Substitutions in a minibinder against a DUF4214 domain-containing protein

The target is a DUF4214 domain-containing protein from an Acidobacteriota bacterium, possibly a single domain of it. Its binding site is mostly helical, with loops at the margins, and mixes aromatic, aliphatic and charged side chains.

Target sequence: MKQIGNGVIVNQGNWQQQLEANKVAFSQAFVQRSRFTTAYPTSMAPATFVDQLFTKVGVTPSATDRNTAIGEFNNAADISDVAARGRALRDVAENASLQQQELNRAFVLMQYFGYLRRDPNGGQDTDYTGYDFWLTKLNQFNGNFINAEMVKAFIESSEYRGRF

Starting binder: MSKLEAILEQIQFFGDQFIYYAIVDDEESLEELLKEVEKTSKEIIKALEEDEETDPDDIKLVKKEFKKLIKLIKEYLKKLRKKRKQ

The predicted pose of the binder on its target:
């Protein structure tokens, strides 16, 4: 528990940045493992690489999600680029994982906003790092149109603010 | 930052690791991941149940999410073991 709930794992107020760095490092190391390069050679065209990854994980991506993953190679010097392959792998893996977690993220965000609205000072909405964190995650969660639109409507609704 | 948010982020990271290992059918890493997820879920749920301020609905949600991930890993391992026997 202390690794997750009360900040032993969470670095001193910047745990989101440290988690992000860890995810980047893990994905870059993973695409260099021989088991991975044997299954997904560095000579694969980016679209083939991405399409095979999505097929393997059993996800039919939206055109936007597919183009995002392929687009990770746009600024790479060549198709074998470790960082580009790592970002593309991560786009695919997080898509599959996020589909599983989609309802829970919407629920947490709605509960967090309900919690904030009990506070009568509207200025605290702009000072809350948890609110900004979840708004950033919502924007990254583009593939869930219904939940994203619902949460944006709650954030911007004067009726919602007036109820709490 | 809510305690629930941090727990759900950890579950998501476990889910990412499951997907990484499944992409290359790394059975040994999946078995190790399953053990770590099962251990961590028990520790987290125990801590939540011992905290009098924890909303019981949050405990129910965390249990549900860990159970779903554990089931996914177990089912994928079963699939890999079946392929190996053929």
């Amino acid at each position: 528990m202390k690794q997750i709930g009360n900040g032993v794992i969470v670095n001193q107020g910047n745990w989101q940045q440290q988690l992000e760095a860890n995810k980047v490092a893990f994905s870059q190391a993973f695409v260099q493992r021989s088991r991975f390069t044997t299954a997904y050679p560095t000579s694969m065209a980016p679209a083939t690489f991405v399409d095979q990854l999505f097929t393997k994980v059993g996800v039919t991506p939206s055109a936007t999600d597919r183009n995002t993953a392929i687009g990770e190679f746009n600024n790479a010097a060549d198709i074998s680029d470790v960082a580009a392959r790592g970002r593309a792998l991560r786009d695919v893996a997080e898509n599959a994982s996020l589909q599983q977690q989609e309802l829970n993220r919407a629920f947490v965000l709605m509960q967090y906003f309900g919690y904030l609205r009990r506070d009568p000072n509207g200025g605290q909405d702009t000072d809350y790092t948890g609110y900004d964190f979840w708004l950033t995650k919502l924007n990254q969660f583009n593939g869930n149109f219904i939940n994203a639109e619902m949460v944006k409507a709650f954030i911007e609704s004067s009726e919602y603010r007036g109820r709490f | 930052m809510s305690k629930l948010e941090a727990i759900l982020e950890q579950i998501q990271f476990f889910g990412d690791q499951f997907i990484y290992y499944a992409i290359v059918d790394d059975e040994e890493s999946l078995e190790e991941l399953l053990k770590e997820v099962e251990k961590t879920s028990k520790e987290i749920i125990k801590a939540l149940e011992e905290d009098e301020e924890t909303d019981p609905d949050d405990i129910k949600l965390v249990k549900k999410e860990f159970k779903k991930l554990i089931k996914l890993i177990k089912e994928y391992l079963k699939k890999l073991r079946k392929k190996r026997k053929q």

The binder has 86 residues in three helices. Its first helix runs from the target's Ile4, past Leu19, to Phe26, Phe30 and Tyr40. All structures and outcomes here are computed, not measured. Each candidate is made from, and compared with, the current lead, initially the starting binder.

1. Change: Ala6Gly, at a first-helix position with no stable target contact. Predicted effect on the binder's hold: neither tighter nor looser. The binder repositions and Gly6 grazes the target's Trp15. The lost methyl group seems to matter little, and Ala6 stays.

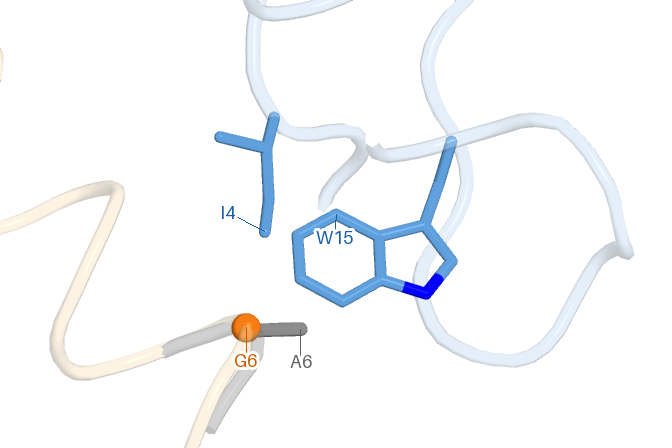
Ala6Gly near target Ile4 and Trp15, with the old binder overlaid on the new pose, the old side chain gray, the new orange and target residues blue. The close-ups each come from a single predicted structure, whose polar contacts are dashed; the text follows the consensus of the predictions, so the two can differ.

2. Ile23Val shortens a side chain that rests against the target's Tyr40, Leu53 and Val57. It is likely a wash. Val23 keeps only Tyr40, but the binder shifts and its Phe13 reaches the target's Gly5, which may compensate. Ile23 stays.

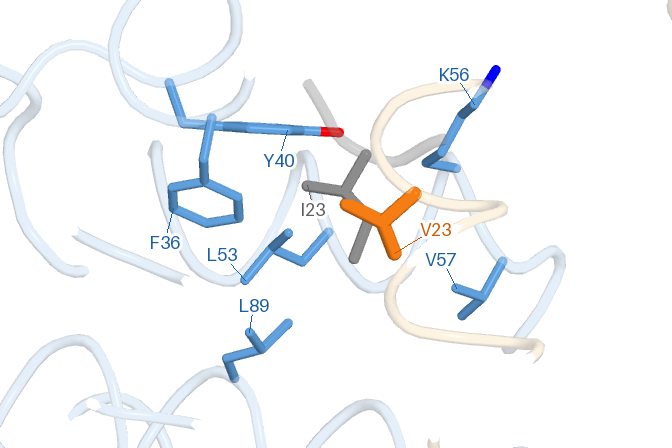
Ile23Val among target Tyr40, Leu53 and Val57.

3. Lys3Arg replaces a residue with no consistent target partner. Checked in silico, it looks like a wash. Arg3 keeps the charge and also finds no partner. In the shifted pose, binder Glu5 meets target Trp15 and binder Glu9 forms a salt bridge with target Lys23, without net benefit. Lys3 stays.

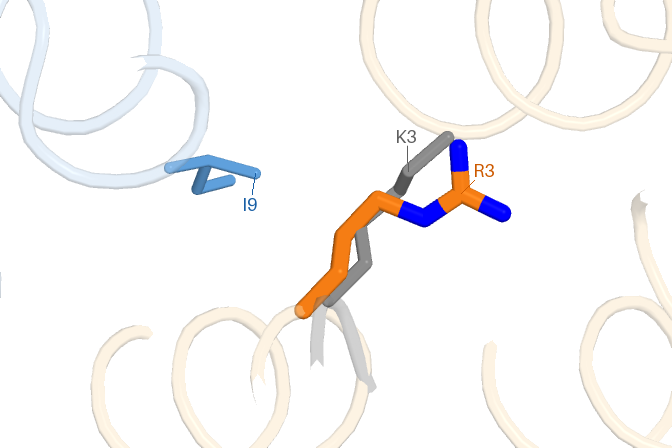
Lys3Arg near target Ile9, with the old binder overlaid on the new pose.

4. Ile23Pro alters the residue lying against the target's Tyr40, Leu53 and Val57. With this substitution, the binder is predicted to bind far more loosely, and no reliable pose emerges. Proline lacks a backbone amide hydrogen and probably distorts the helix end that meets this hydrophobic patch. Ile23 stays.

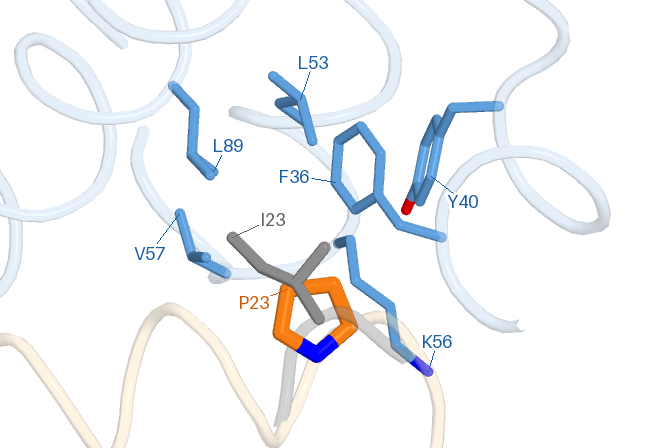
Ile23Pro, overlaid on the earlier pose, among target Tyr40, Leu53 and Val57.

5. Change: Leu61Phe, in the third helix, where leucine makes no lasting target contact. Predicted effect on the hold: essentially none. The pose moves, but Phe61 also stays clear of the target, so the ring apparently adds nothing. The current lead stands.

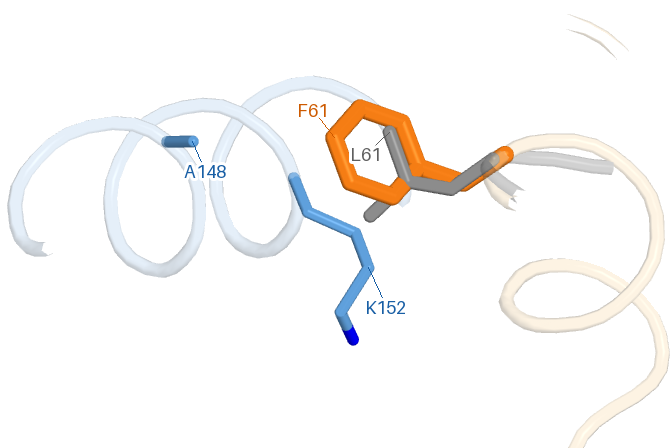
Leu61Phe near target Ala148 and Lys152, with the old binder overlaid on the new pose.

6. Phe13Ile + Val24Asn + Asp26Phe replaces binder residues that contact, respectively, the target's Leu19 and Lys23; its Phe30, Arg35 and Phe36; and Arg35 through a salt bridge. The combination is likely a major setback and is dropped. Its placement is uncertain. Losing an aromatic ring, a nonpolar contact or the charge pair could each hurt, and the effects cannot be separated.

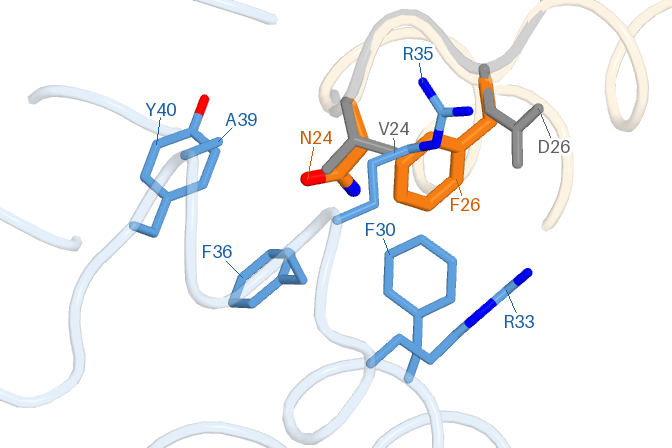
Val24Asn and Asp26Phe, overlaid on the earlier pose, near target Phe30, Arg35 and Phe36.

7. Ile23Tyr puts a phenol where isoleucine meets the target's Tyr40, Leu53 and Val57. In silico it looks like a downgrade, with no dependable pose. Since valine is tolerated, the patch probably suits a compact aliphatic group better than a bulky ring with a polar tip. Ile23 stays.

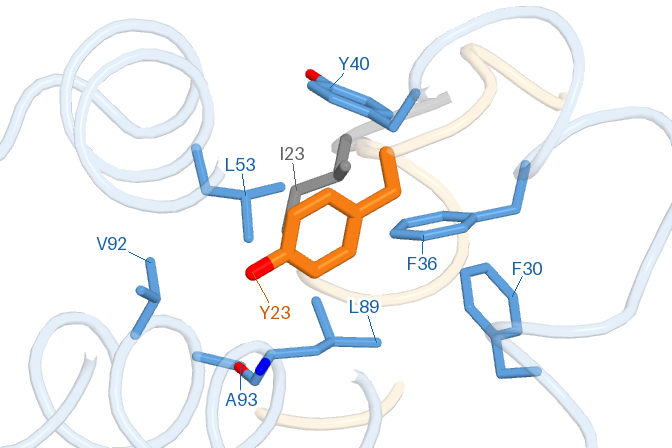
Ile23Tyr, overlaid on the earlier pose, among target Phe36, Tyr40, Leu53 and Leu89.

8. Val24Lys + Asp26Tyr + Ser29Trp changes the valine against the target's Phe30, Arg35 and Phe36, the aspartate paired with its Arg35, and a serine that brushes its Arg33. Modelled binding is much looser, with no trustworthy pose, and the candidate is dropped. Adding positive charge and removing negative charge beside arginines is a plausible cause, though tryptophan's bulk may contribute.

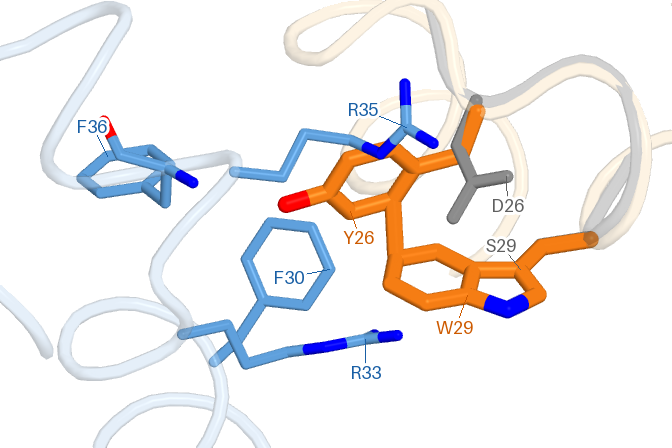
Ser29Trp and Asp26Tyr, overlaid on the earlier pose, near target Arg33 and Arg35.

9. Change: Lys68Asp, reversing the charge of a third-helix residue that skims the target's Gln100. Predicted effect on the hold: tighter. The binder resettles with Asp68 against the target's Asn104. A shorter polar side chain may fit better here, although this contact alone hardly explains the gain. This becomes the current lead.

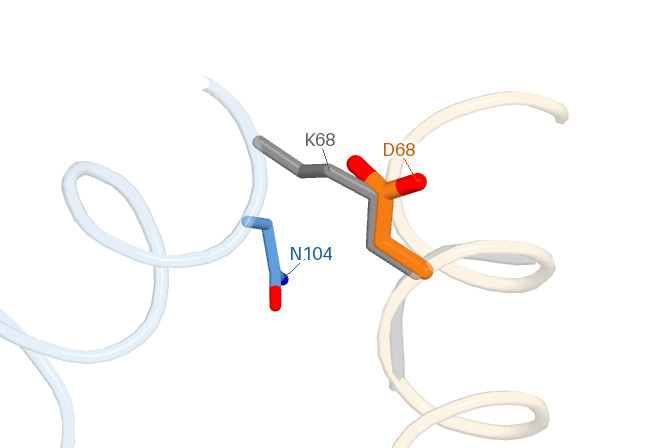
Lys68Asp beside target Asn104, with the old binder overlaid on the new pose.

10. Tyr20Ala removes a ring that contacts the target's Phe26, Ser27, Phe30, Leu89 and Ala93. It is likely a large improvement. Ala20 retains Phe26 and Phe30, and the pose shifts so that binder Ile19 reaches target Leu98 and Glu102, while binder Tyr21 reaches target Arg33. Despite its extensive contacts, the tyrosine may have been keeping the helix from seating well. This is the new current lead.

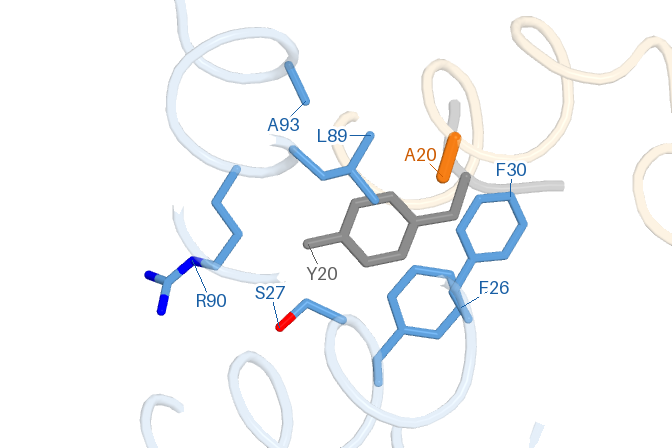
Tyr20Ala among target Phe26, Phe30, Leu89 and Ala93.

11. Tyr21Asp + Ile23Arg + Lys71Ile acts on three binder residues. Tyr21 lies against the target's Phe26 and Phe30 and hydrogen-bonds to its Arg33; Ile23 touches its Tyr40, Leu53, Lys56 and Val57; Lys71 touches its Met110 and Phe113. Checked computationally, this looks like a severe downgrade and is dropped. No reliable pose appears. Placing charges against hydrophobic surfaces is the probable cost, but no substitution is isolated.

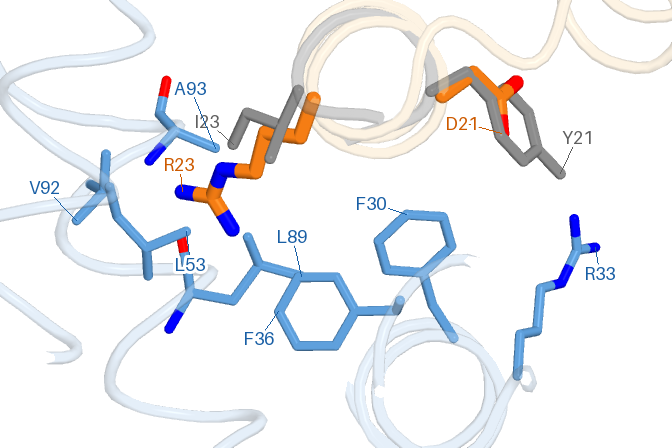
Ile23Arg and Tyr21Asp, overlaid on the earlier pose, near target Phe30, Arg33 and Leu53.

12. Phe18Ser replaces a ring that only grazes the target's Glu102. With serine in place, the binder is predicted to bind far more loosely. Ser18 has no stable partner, and the pose shifts: binder Ile19 trades target Leu98 and Glu102 for Ala96 and Ser97, and binder Tyr21 leaves target Arg33. Phe18's slight contact cannot explain so large a loss, so it may support the binder's own fold. It stays.

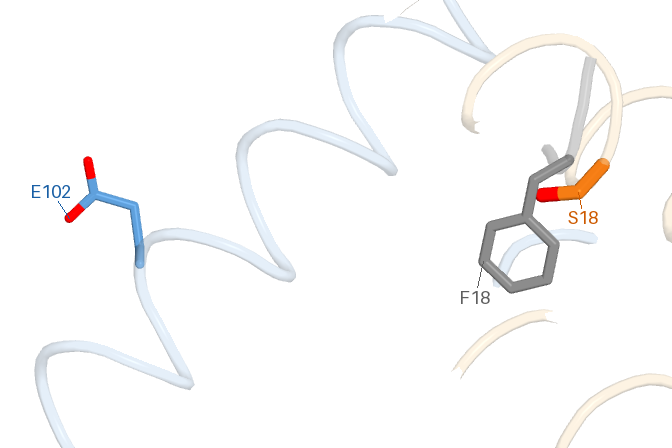
Phe18Ser beside target Glu102.

13. Change: Ser2Glu + Lys3Glu + Gly15Ser. Beforehand, Ser2 brushes the target's Trp15, Lys3 rests on its Val10, and Gly15 has no regular partner. Predicted effect on the hold: tighter. Glu2 lies against Trp15 and hydrogen-bonds to it, while Glu3 keeps Val10 and forms a salt bridge with the target's Lys2. Ser15 remains unpaired. Elsewhere, binder Gln10 hydrogen-bonds to target Asn6, and binder Lys71 loses target Phe113. The glutamates plausibly anchor the helix tip, though credit belongs to the set, which joins the current lead.

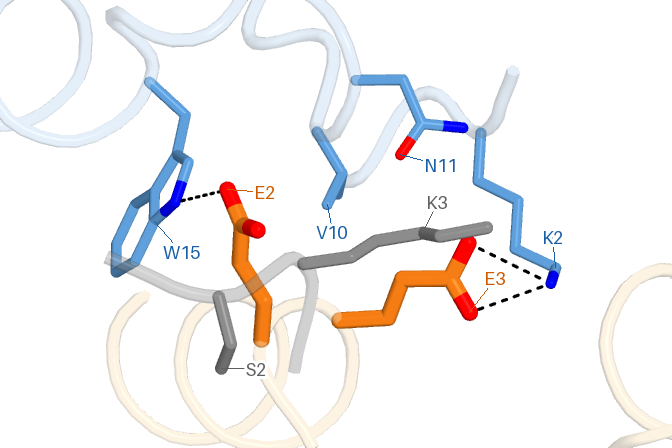
Lys3Glu and Ser2Glu near target Lys2, Val10 and Trp15.

14. Asp16Pro + Leu72Ser + Lys79Phe replaces an aspartate sitting against the target's like-charged Glu94, plus two residues without stable target contacts. This is likely a major setback and is dropped. Pro16 touches the target's Ala93, Glu94 and Ser97, while Ser72 and Phe79 find no partner. A mid-helix proline may cost more than removing the repulsion gains, though the other substitutions could contribute.

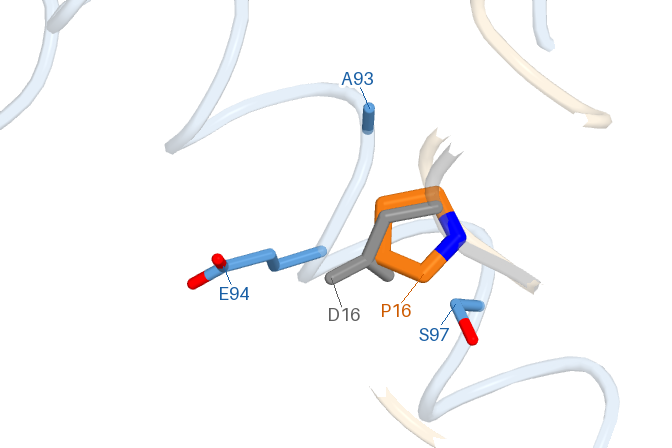
Asp16Pro near target Ala93, Glu94 and Ser97.

15. Leu72Glu adds charge at a position with no persistent target contact. In silico it looks like a wash. Glu72 likewise finds no partner, suggesting that this position tolerates a polar side chain. Leu72 stays.

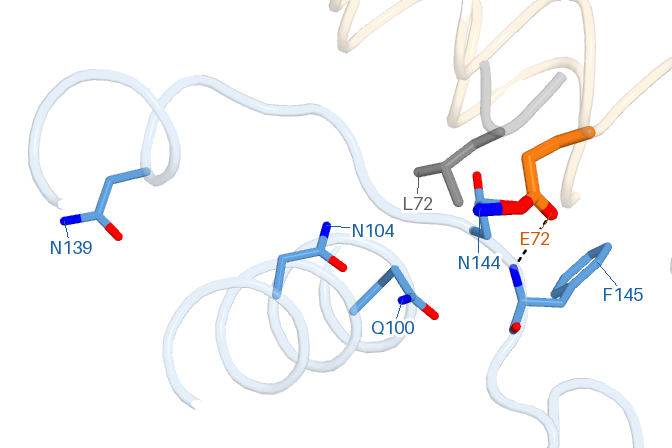
Leu72Glu near target Gln100, Asn104 and Asn139.

The best design is candidate 13, carrying Ser2Glu + Lys3Glu + Gly15Ser + Tyr20Ala + Lys68Asp. It is predicted to bind far better than the starting binder, with a confidently modelled interface, although Asp68 is no longer among its contacts.

Final binder: MEELEAILEQIQFFSDQFIAYAIVDDEESLEELLKEVEKTSKEIIKALEEDEETDPDDIKLVKKEFKDLIKLIKEYLKKLRKKRKQ

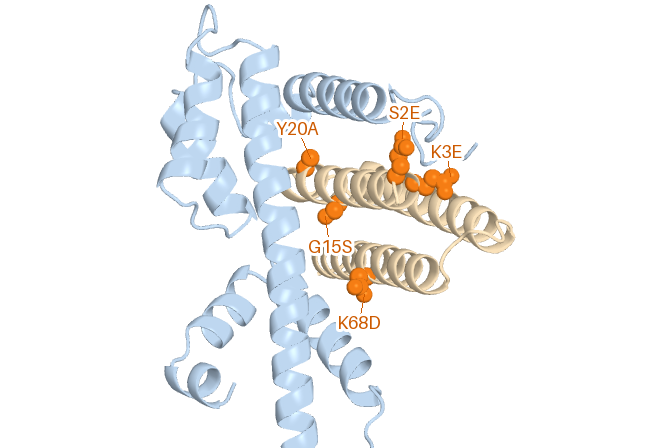
The final complex, with the target pale blue, the binder pale orange and side chains that differ from the start as orange spheres.

The predictions favor an interface carried by the binder's first helix and the loop after it. At its core, they favor small alanine over tyrosine at position 20, facing the target's Phe26 and Phe30, and isoleucine or valine at 23, facing its Tyr40. Binder Phe13, Tyr21 and Val24 supply the surrounding hydrophobic packing, though they were changed only in combinations. Phe18 is worth keeping despite its minimal contact.

At the edges, the predictions favor acidic binder residues: Glu2 by the target's Trp15, Glu3 by its Lys2, and Asp26 by its Arg33 and Arg35. Aspartate also fares better than lysine at binder position 68. They argue against proline in the first helix, tyrosine at 20 or 23 and, less certainly, charged side chains at 21, 23 or 24.